An arginine on a surface loop, with a second arginine right beside it, marked one edge of the site on this peptidyl-prolyl cis-trans isomerase from Protacanthopterygii. The binder was a nanobody of 115 residues, numbered here sequentially along the chain, as is the target. All structures and effects on binding came from computational prediction, and none from an experiment.

The target sequence was: MADAEDEKLPSGWEKRMSRSSSRVYYFNHITNASQWERPVGSGDGSGEPDKVRCSHLLVKHSQSRRPSSWREENITRSKEEALDLIQKYIEQMQSGEEEFEALASQFSDCSSARNGGDLGLFGRGQMQKPFEDASFALKVGDMSGPVFTDSGVHVILRTG

The starting nanobody was: EVQLVESGGGLVQTGDSLRLSCAASGSDFSRLDLAWFRQAPGKQRELVARVDYRGTTDYADFAKVRFTISRDTAKQTVYLQMSSLRPEDTAVYYCAVLEGPRIYWGQGTQVTVSS

A model of the two together, with the target as the first chain:
């Protein structure tokens, strides 16, 4: 039973058990996304697109390549604190309390904040590898978990 | 749009030194985060070194001893000084600008190190 269902999961997905609730959930090791619902396998039925469109919210930290932004001249928060913020924003968006574009506009440390976090279309080779891999593994409308690059900690929303 | 033009590649012998140059235009050079990458035949492109807008440098482990990245704002140019070259350093070397998660690439310059 479990083996057959695990074999049918889309690429990157694995079944896990929540320790606090004793419920099964699903985790994607490419996008770092988690969800209670079994992921649907539409990715098996089509090839990878040449380009994707994504938005992101970036939280920088003291170890970021450029620890400053339009929000803060000298970013001193730790990497762990940046991760905690990204996880808070993900929870707010998953609960429906906040919209991605609103949070990105207010809190992203990237200049794309002025456009709701939109980065436009890109193909492979144009982004840092962890960001690229997560972006191409998302379905349109889906959001990543925390993704780390030398820029900081991102959450990524695929919009096209 | 930033434009990057690499130069200084060529055929050299083991033990030689070589300096790569990359001219950047179309953007304010003083605000750029710059890097060199390389791609050997059959391998994935890998970081060699980077220098941020403040001049802070970072190097891949293989490059720490033998390679030096530097920038000259007056000439709008980033350099990679390579010394004690080895055949395994044979690759196309790419200049890059790093902006958030995004990478902008030059066209590359070939370095070939013979035995």
């Amino acid at each position: 039973m479990a083996d057959a269902e695990d074999e049918k999961l889309p690429s990157g997905w694995e079944k896990r058990m929540s320790r606090s609730s004793s419920r099964v959930y699903y985790f994607n090791h490419i996008t770092n996304a988690s969800q209670w619902e079994r992921p649907v396998g539409s990715g098996d039925g089509s090839g990878e697109p040449d380009k994707v469109r994504c938005s992101h919210l970036l939280v920088k930290h003291s170890q970021s390549r450029r620890p400053s932004s339009w929000r803060e001249e000298n970013i001193t928060r730790s990497k762990e604190e940046a991760l905690d913020l990204i996880q808070k924003y993900i929870e707010q968006m998953q609960s429906g309390e906040e919209e991605f574009e609103a949070l990105a506009s207010q809190f992203s440390d990237c200049s794309s904040a002025r456009n709701g976090g939109d980065l436009g279309l890109f193909g492979r080779g144009q982004m840092q590898k962890p960001f690229e891999d997560a972006s191409f593994a998302l379905k349109v409308g889906d959001m990543s978990g925390p993704v780390f690059t030398d820029s900081g900690v991102h959450v990524i929303l695929r919009t096209g | 749009e930033v434009q990057l033009v690499e130069s200084g590649g060529g055929l050299v012998q083991t033990g030689d030194s070589l300096r790569l140059s990359c001219a950047a235009s179309g953007s304010d050079f003083s605000r750029l985060d710059l890097a060199w990458f390389r791609q050997a035949p059959g391998k994935q492109r890998e970081l060699v070194a980077r220098v941020d807008y403040r001049g802070t440098t970072d190097y891949a482990d293989f490059a720490k001893v033998r390679f030096t990245i530097s920038r000259d704002t007056a000439k709008q140019t980033v350099y990679l000084q390579m010394s004690s070259l080895r055949p395994e350093d044979t690759a196309v070397y790419y200049c890059a600008v790093l902006e958030g998660p995004r990478i902008y690439w030059g066209q590359g310059t070939q370095v070939t190190v013979s035995s």

Those arginines were the target's R65 and R66, and the binder's D33, in CDR1, formed salt bridges with both. CDR3 supplied much of the remaining interface, with P101 lying against the target's H56, M127, F131 and H154, and the neighbouring backbone hydrogen-bonding to the target's Q126 and Q128. Every mutation below was made in the binder.

Incorporating D33G was predicted to reduce affinity. Glycine gave up the salt bridges and only grazed the target's R65, which also lost its hydrogen bonds to the CDR3 backbone and now lay near the binder's R50, a like charge. The aspartate had probably been holding R65 in position.

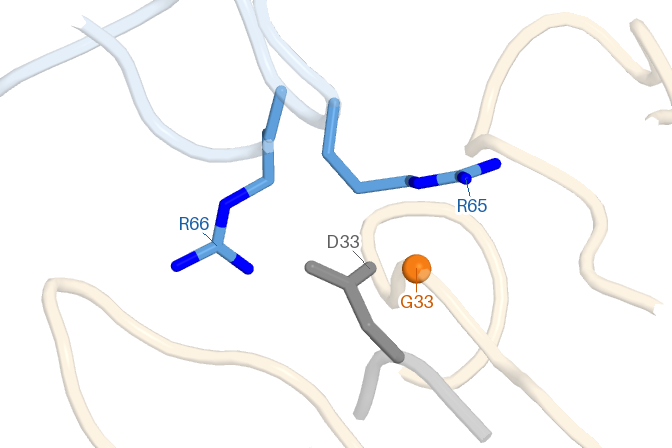
D33G beside the target's R65 and R66, with the old side chain in gray, the new one in orange and target residues in blue. Only one of the repeated predictions is pictured each time, with dashes for its possible hydrogen bonds; only those that persist from model to model count as bonds in the text.

Against the running best, still the starting design, the D33W mutant was predicted to bind far more weakly. No reliable complex emerged, so there were no new contacts to read. Since glycine and tryptophan both fell short, the missing negative charge was a plausible common cause, perhaps aggravated here by bulk.

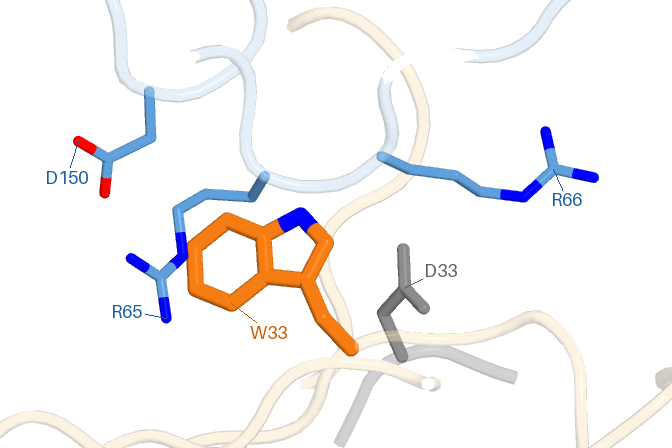
D33W with the target's R65, R66 and D150.

Together, R50Y and T56V in CDR2 and G100D in CDR3 raised the predicted affinity. Position 50 traded a salt bridge with the target's D150 for tyrosine packing against R65, while position 56 had no consistent contact before or after. G100 had bonded only through its backbone, whereas D100 formed salt bridges with the target's K60 and R65 and hydrogen-bonded to S151. The backbone of the binder's E99 also picked up R65 and Q128. Removing a positive charge and adding a negative one plausibly suited this basic patch, though the gain could not be assigned to any one mutation. All three were carried forward in the new running best.

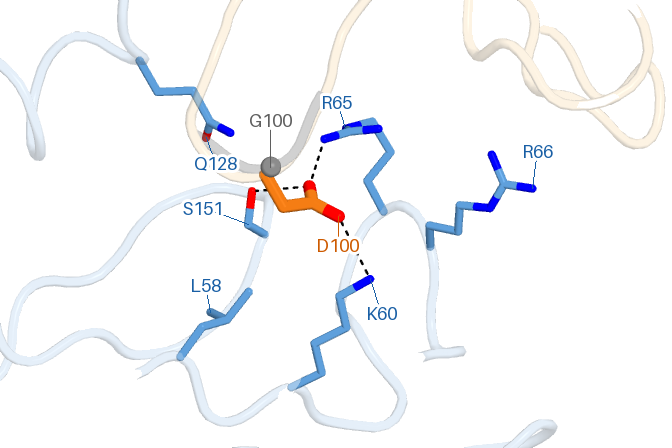
G100D among the target's L58, K60, R65, R66, Q128 and S151.

With L98Q, in CDR3, engagement with the target was predicted to fade sharply. Glutamine kept the leucine's backbone hydrogen bond and packing with the target's R65, and even reached Q128, but neighbouring E99 lost its backbone bonds to both. A polar side chain may have supported the loop less well.

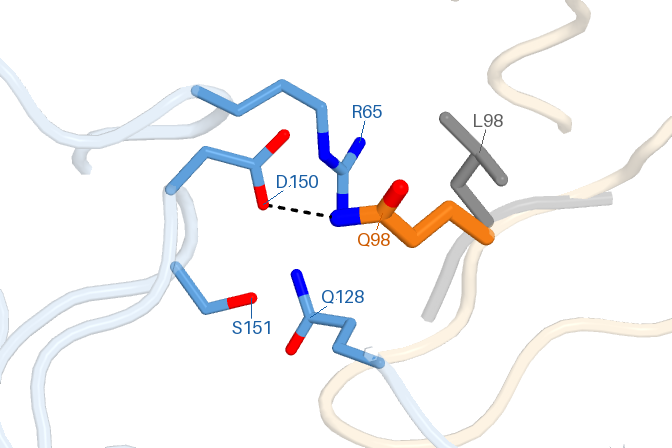
L98Q near the target's R65, Q128, D150 and S151.

Introduced into the running best, I103M produced a loss in predicted binding. Like isoleucine, methionine paired its backbone with the target's Q126 and rested on M127 and Q128, so its own contacts did not explain the result. The E99 backbone bonds disappeared, hinting that the stiffer, branched isoleucine steadied CDR3.

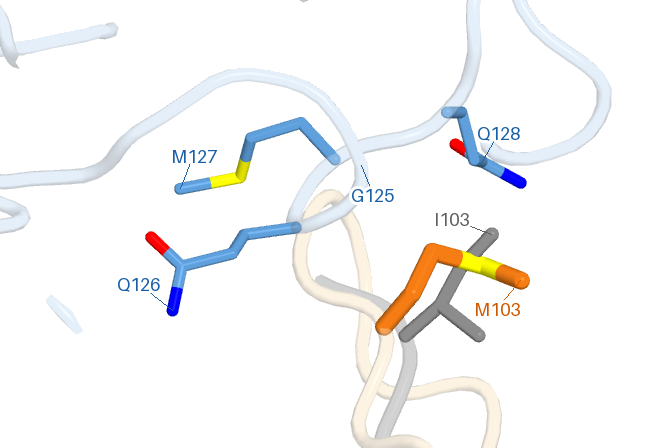
I103M against the target's G125, Q126, M127 and Q128.

Incorporating Y53D, in CDR2, left the predicted affinity about the same. Ring packing against the target's R66 gave way to a salt bridge with it, while the backbone bonds from the binder's R31 and E99 were lost. The gains and losses apparently cancelled, and tyrosine stayed.

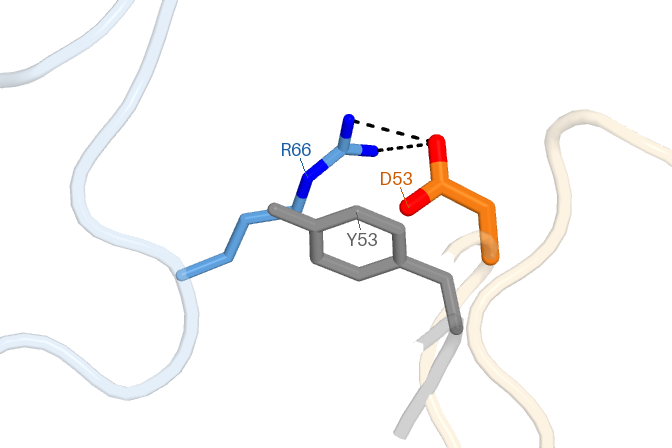
Y53D next to the target's R66.

Compared with the running best, the mutant combining Y50R, D100A and R102E was expected to bind much more weakly. It gave no trustworthy bound structure. The mutations removed the tyrosine lying on the target's R65, the carboxylate bridging K60 and R65, and the arginine bonded to the backbone of L119, and their separate costs could not be untangled.

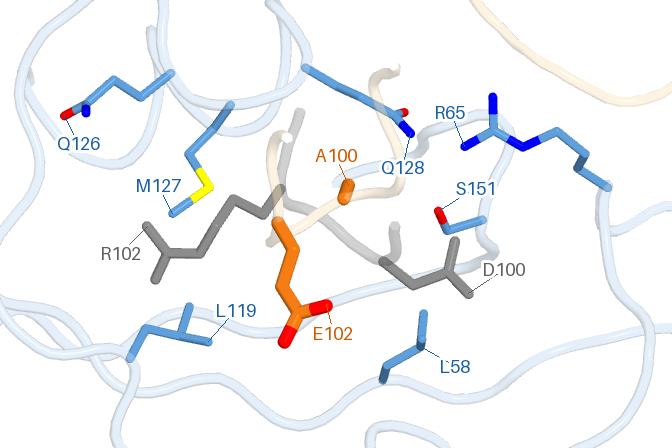
D100A and R102E with the target's L58, R65, L119, Q126, M127, Q128 and S151.

D100Y lowered this binder's predicted affinity steeply. The ring lay against the target's R65, R66, Q128 and S151, but the aspartate's salt bridges were gone, along with the bridge from D33 to R65 and the E99 backbone bonds. Broad packing seemed a poor substitute for a compact charge here.

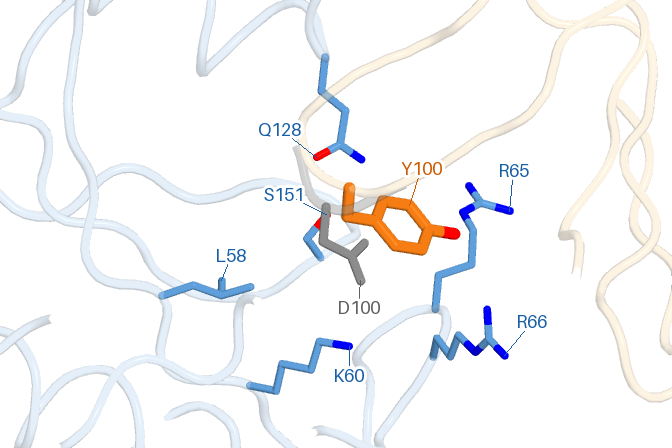
D100Y among the target's L58, K60, R65, R66, Q128 and S151.

The L98N mutant's modelled engagement with the target fell a long way. Where leucine had rested against the target's R65, asparagine yielded no dependable model of the complex. It is close to leucine in size but polar, which suggested, as glutamine had, that hydrophobic character mattered.

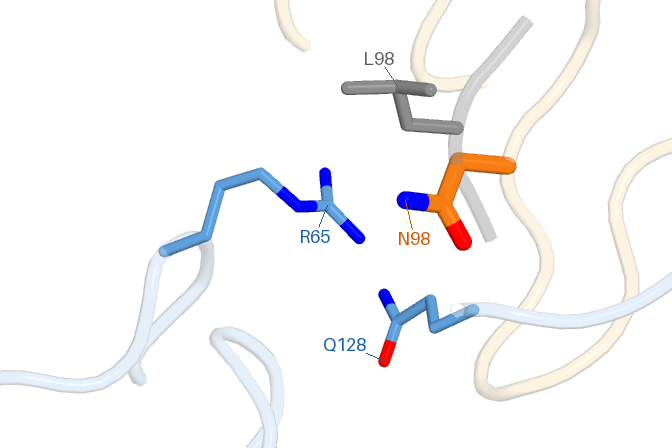
L98N near the target's R65 and Q128.

Placed in the running best, Y53I brought a loss in predicted binding. Isoleucine still touched the target's R66 and D100 gained contact with L58, but the backbone bonds from R31 to R66 and from E99 to R65 went. An aromatic face or a carboxylate can each interact favourably with an arginine's charge, and an aliphatic group presumably offered less.

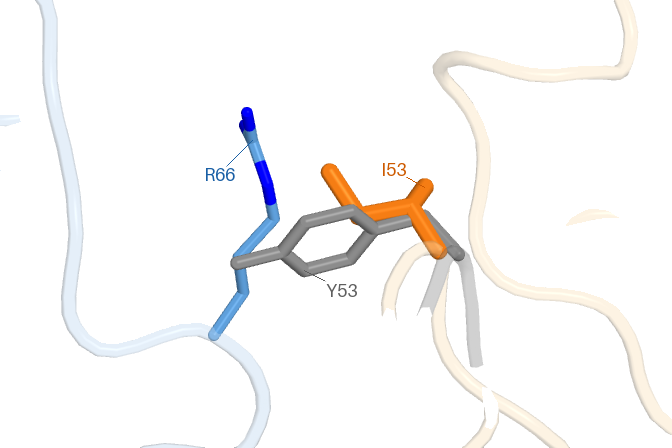
Y53I next to the target's R66.

Incorporating D100Q was expected to reduce affinity. Glutamine hydrogen-bonded to the target's K60 and stayed against S151, but could form no salt bridge, and R65 lost contacts with the binder's D33, L98 and E99. Taken with the tyrosine result, this pointed to the value of the negative charge.

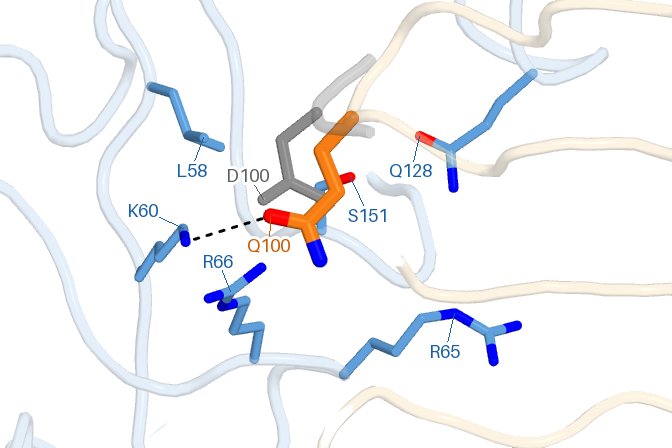
D100Q among the target's L58, K60, R65, R66, Q128 and S151.

Set against the running best, the mutant carrying R31K, Y53H and R102E was predicted to bind far more weakly. K31 kept the backbone bond to the target's R66, and H53 both packed against and hydrogen-bonded to that arginine. E102 remained on M127 but lost the bond to the L119 backbone, and Y50 came off R65. Glutamate cannot donate a hydrogen bond to a carbonyl, which made R102E a suspect, but it was never tested alone.

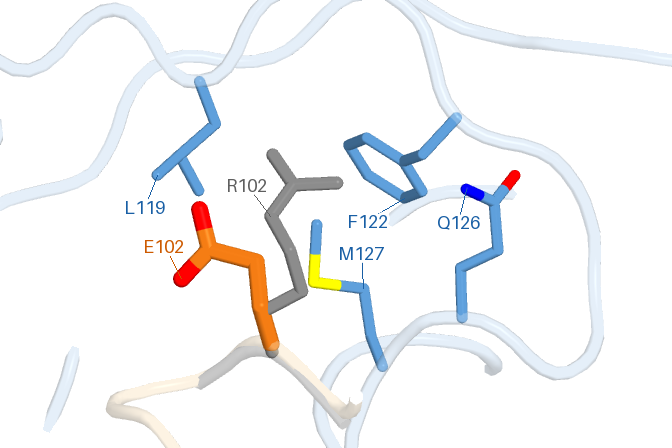
R102E with the target's L119, F122, Q126 and M127.

P101G cut the predicted affinity heavily. Glycine kept the backbone pairing with the target's Q128 and added a bond to S151, but abandoned the pocket lined by H56, L119, M127 and F131. Next door, D100 shifted toward L58 and C110, leaving R65 and S151. The empty hydrophobic pocket was the likeliest cause, possibly compounded by a floppier loop.

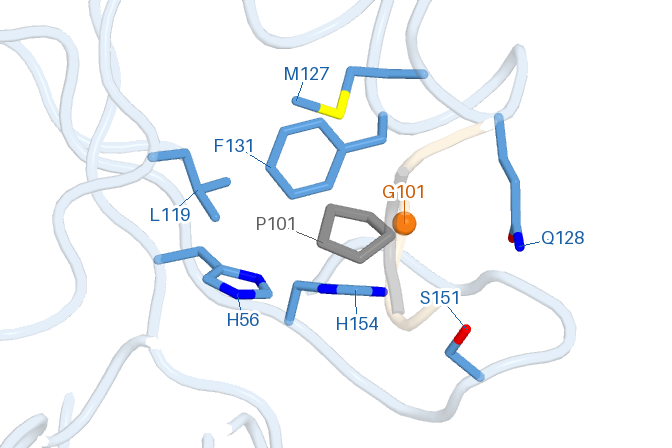
P101G with the target's H56, L119, M127, Q128, F131, S151 and H154.

Engagement with the target was computed to drop sharply for L98V. Valine still touched the target's R65, but neither it nor E99 kept a backbone bond to that residue. Hydrophobicity alone was evidently insufficient, and leucine's length and shape probably mattered too.

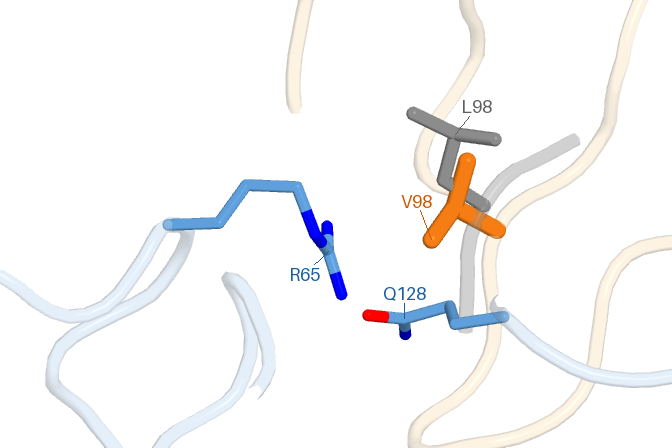
L98V near the target's R65 and Q128.

Introduced into the running best, P101V produced a gain in predicted binding. Valine kept proline's contacts with the target's H56, L119, M127 and F131 and its backbone pairing with Q128, and also reached H154. D100 gave up its bridge to R65 and its side-chain contacts with S151, but now lay against L58 and bonded to Q128 and S151 through its backbone. Filling the pocket thus appeared to matter more than proline's rigidity. This mutant became the running best.

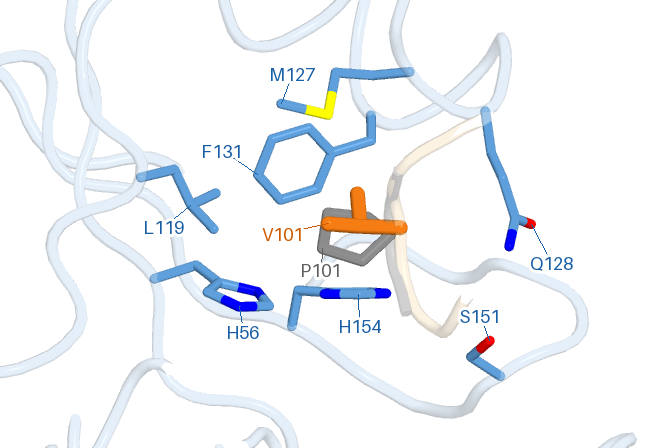
P101V with the target's H56, L119, M127, Q128, F131, S151 and H154.

Incorporating D52T, in CDR2, was predicted to boost affinity. The aspartate had only brushed the target's R65, whereas threonine packed against it. A snug neutral neighbour may have been worth more than a charge that formed no salt bridge. The mutation was carried forward.

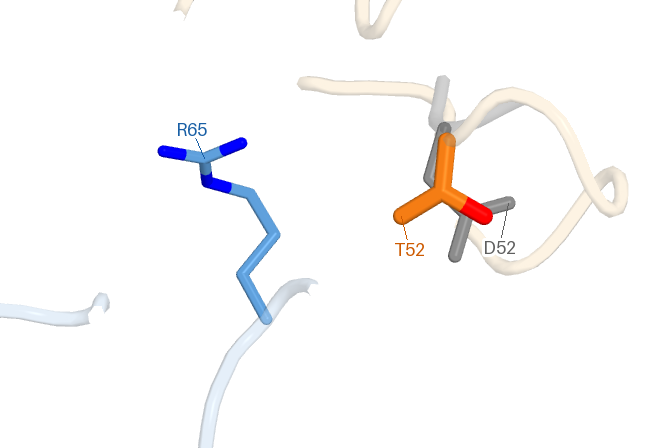
D52T next to the target's R65.

Relative to that running best, the I103S mutant was predicted to bind much more weakly. Serine preserved the backbone pairing with the target's Q126 but no longer covered M127 and Q128. The binder's L98 also lost its bond to R65, and framework residue W105 its bond to the backbone of G125. Methionine had kept the packing at a smaller cost, so both hydrophobic bulk and shape seemed to count.

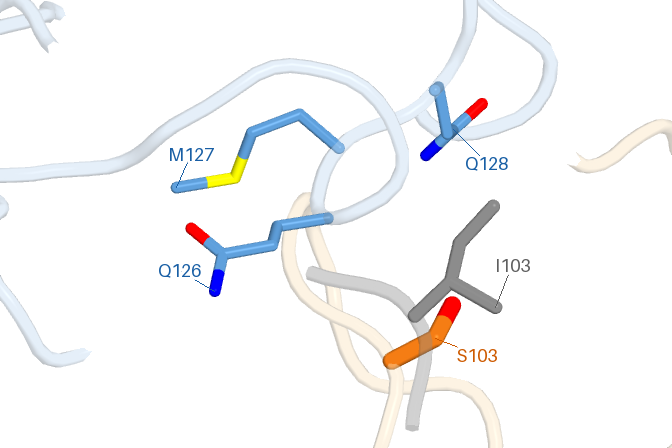
I103S against the target's Q126, M127 and Q128.

The best design overall carried R50Y, D52T, T56V, G100D and P101V. It was predicted to bind far better than the start, with a confidently modelled interface.

Its sequence was: EVQLVESGGGLVQTGDSLRLSCAASGSDFSRLDLAWFRQAPGKQRELVAYVTYRGVTDYADFAKVRFTISRDTAKQTVYLQMSSLRPEDTAVYYCAVLEDVRIYWGQGTQVTVSS

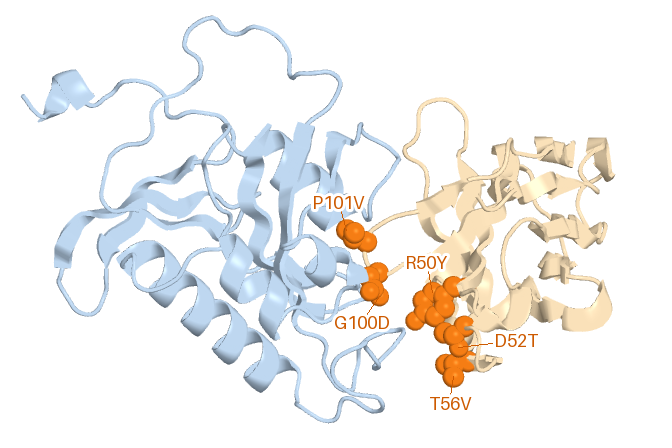
The final complex, with the target in pale blue, the binder in pale orange and side chains that differ from the start as orange spheres.

The predictions favoured a binder that surrounded the target's R65, with an aspartate at 33 bridging it and R66, leucine at 98 and threonine at 52 packed against it, and, less certainly, tyrosine at 50. They favoured a second aspartate at 100, paired with the target's K60, and either tyrosine or aspartate at 53, facing R66. On the hydrophobic side, they preferred valine at 101 in the pocket of H56, L119, M127 and F131, and isoleucine at 103 over M127 and Q128, with the CDR3 backbone paired to Q126 and Q128. Arginine at 102 looked worth keeping, although it was only ever changed in combination. The things to avoid were losing the charge at 33 or 100, emptying the pocket at 101, placing an aliphatic residue at 53, and replacing L98 or I103, where even conservative substitutions lowered the predicted affinity.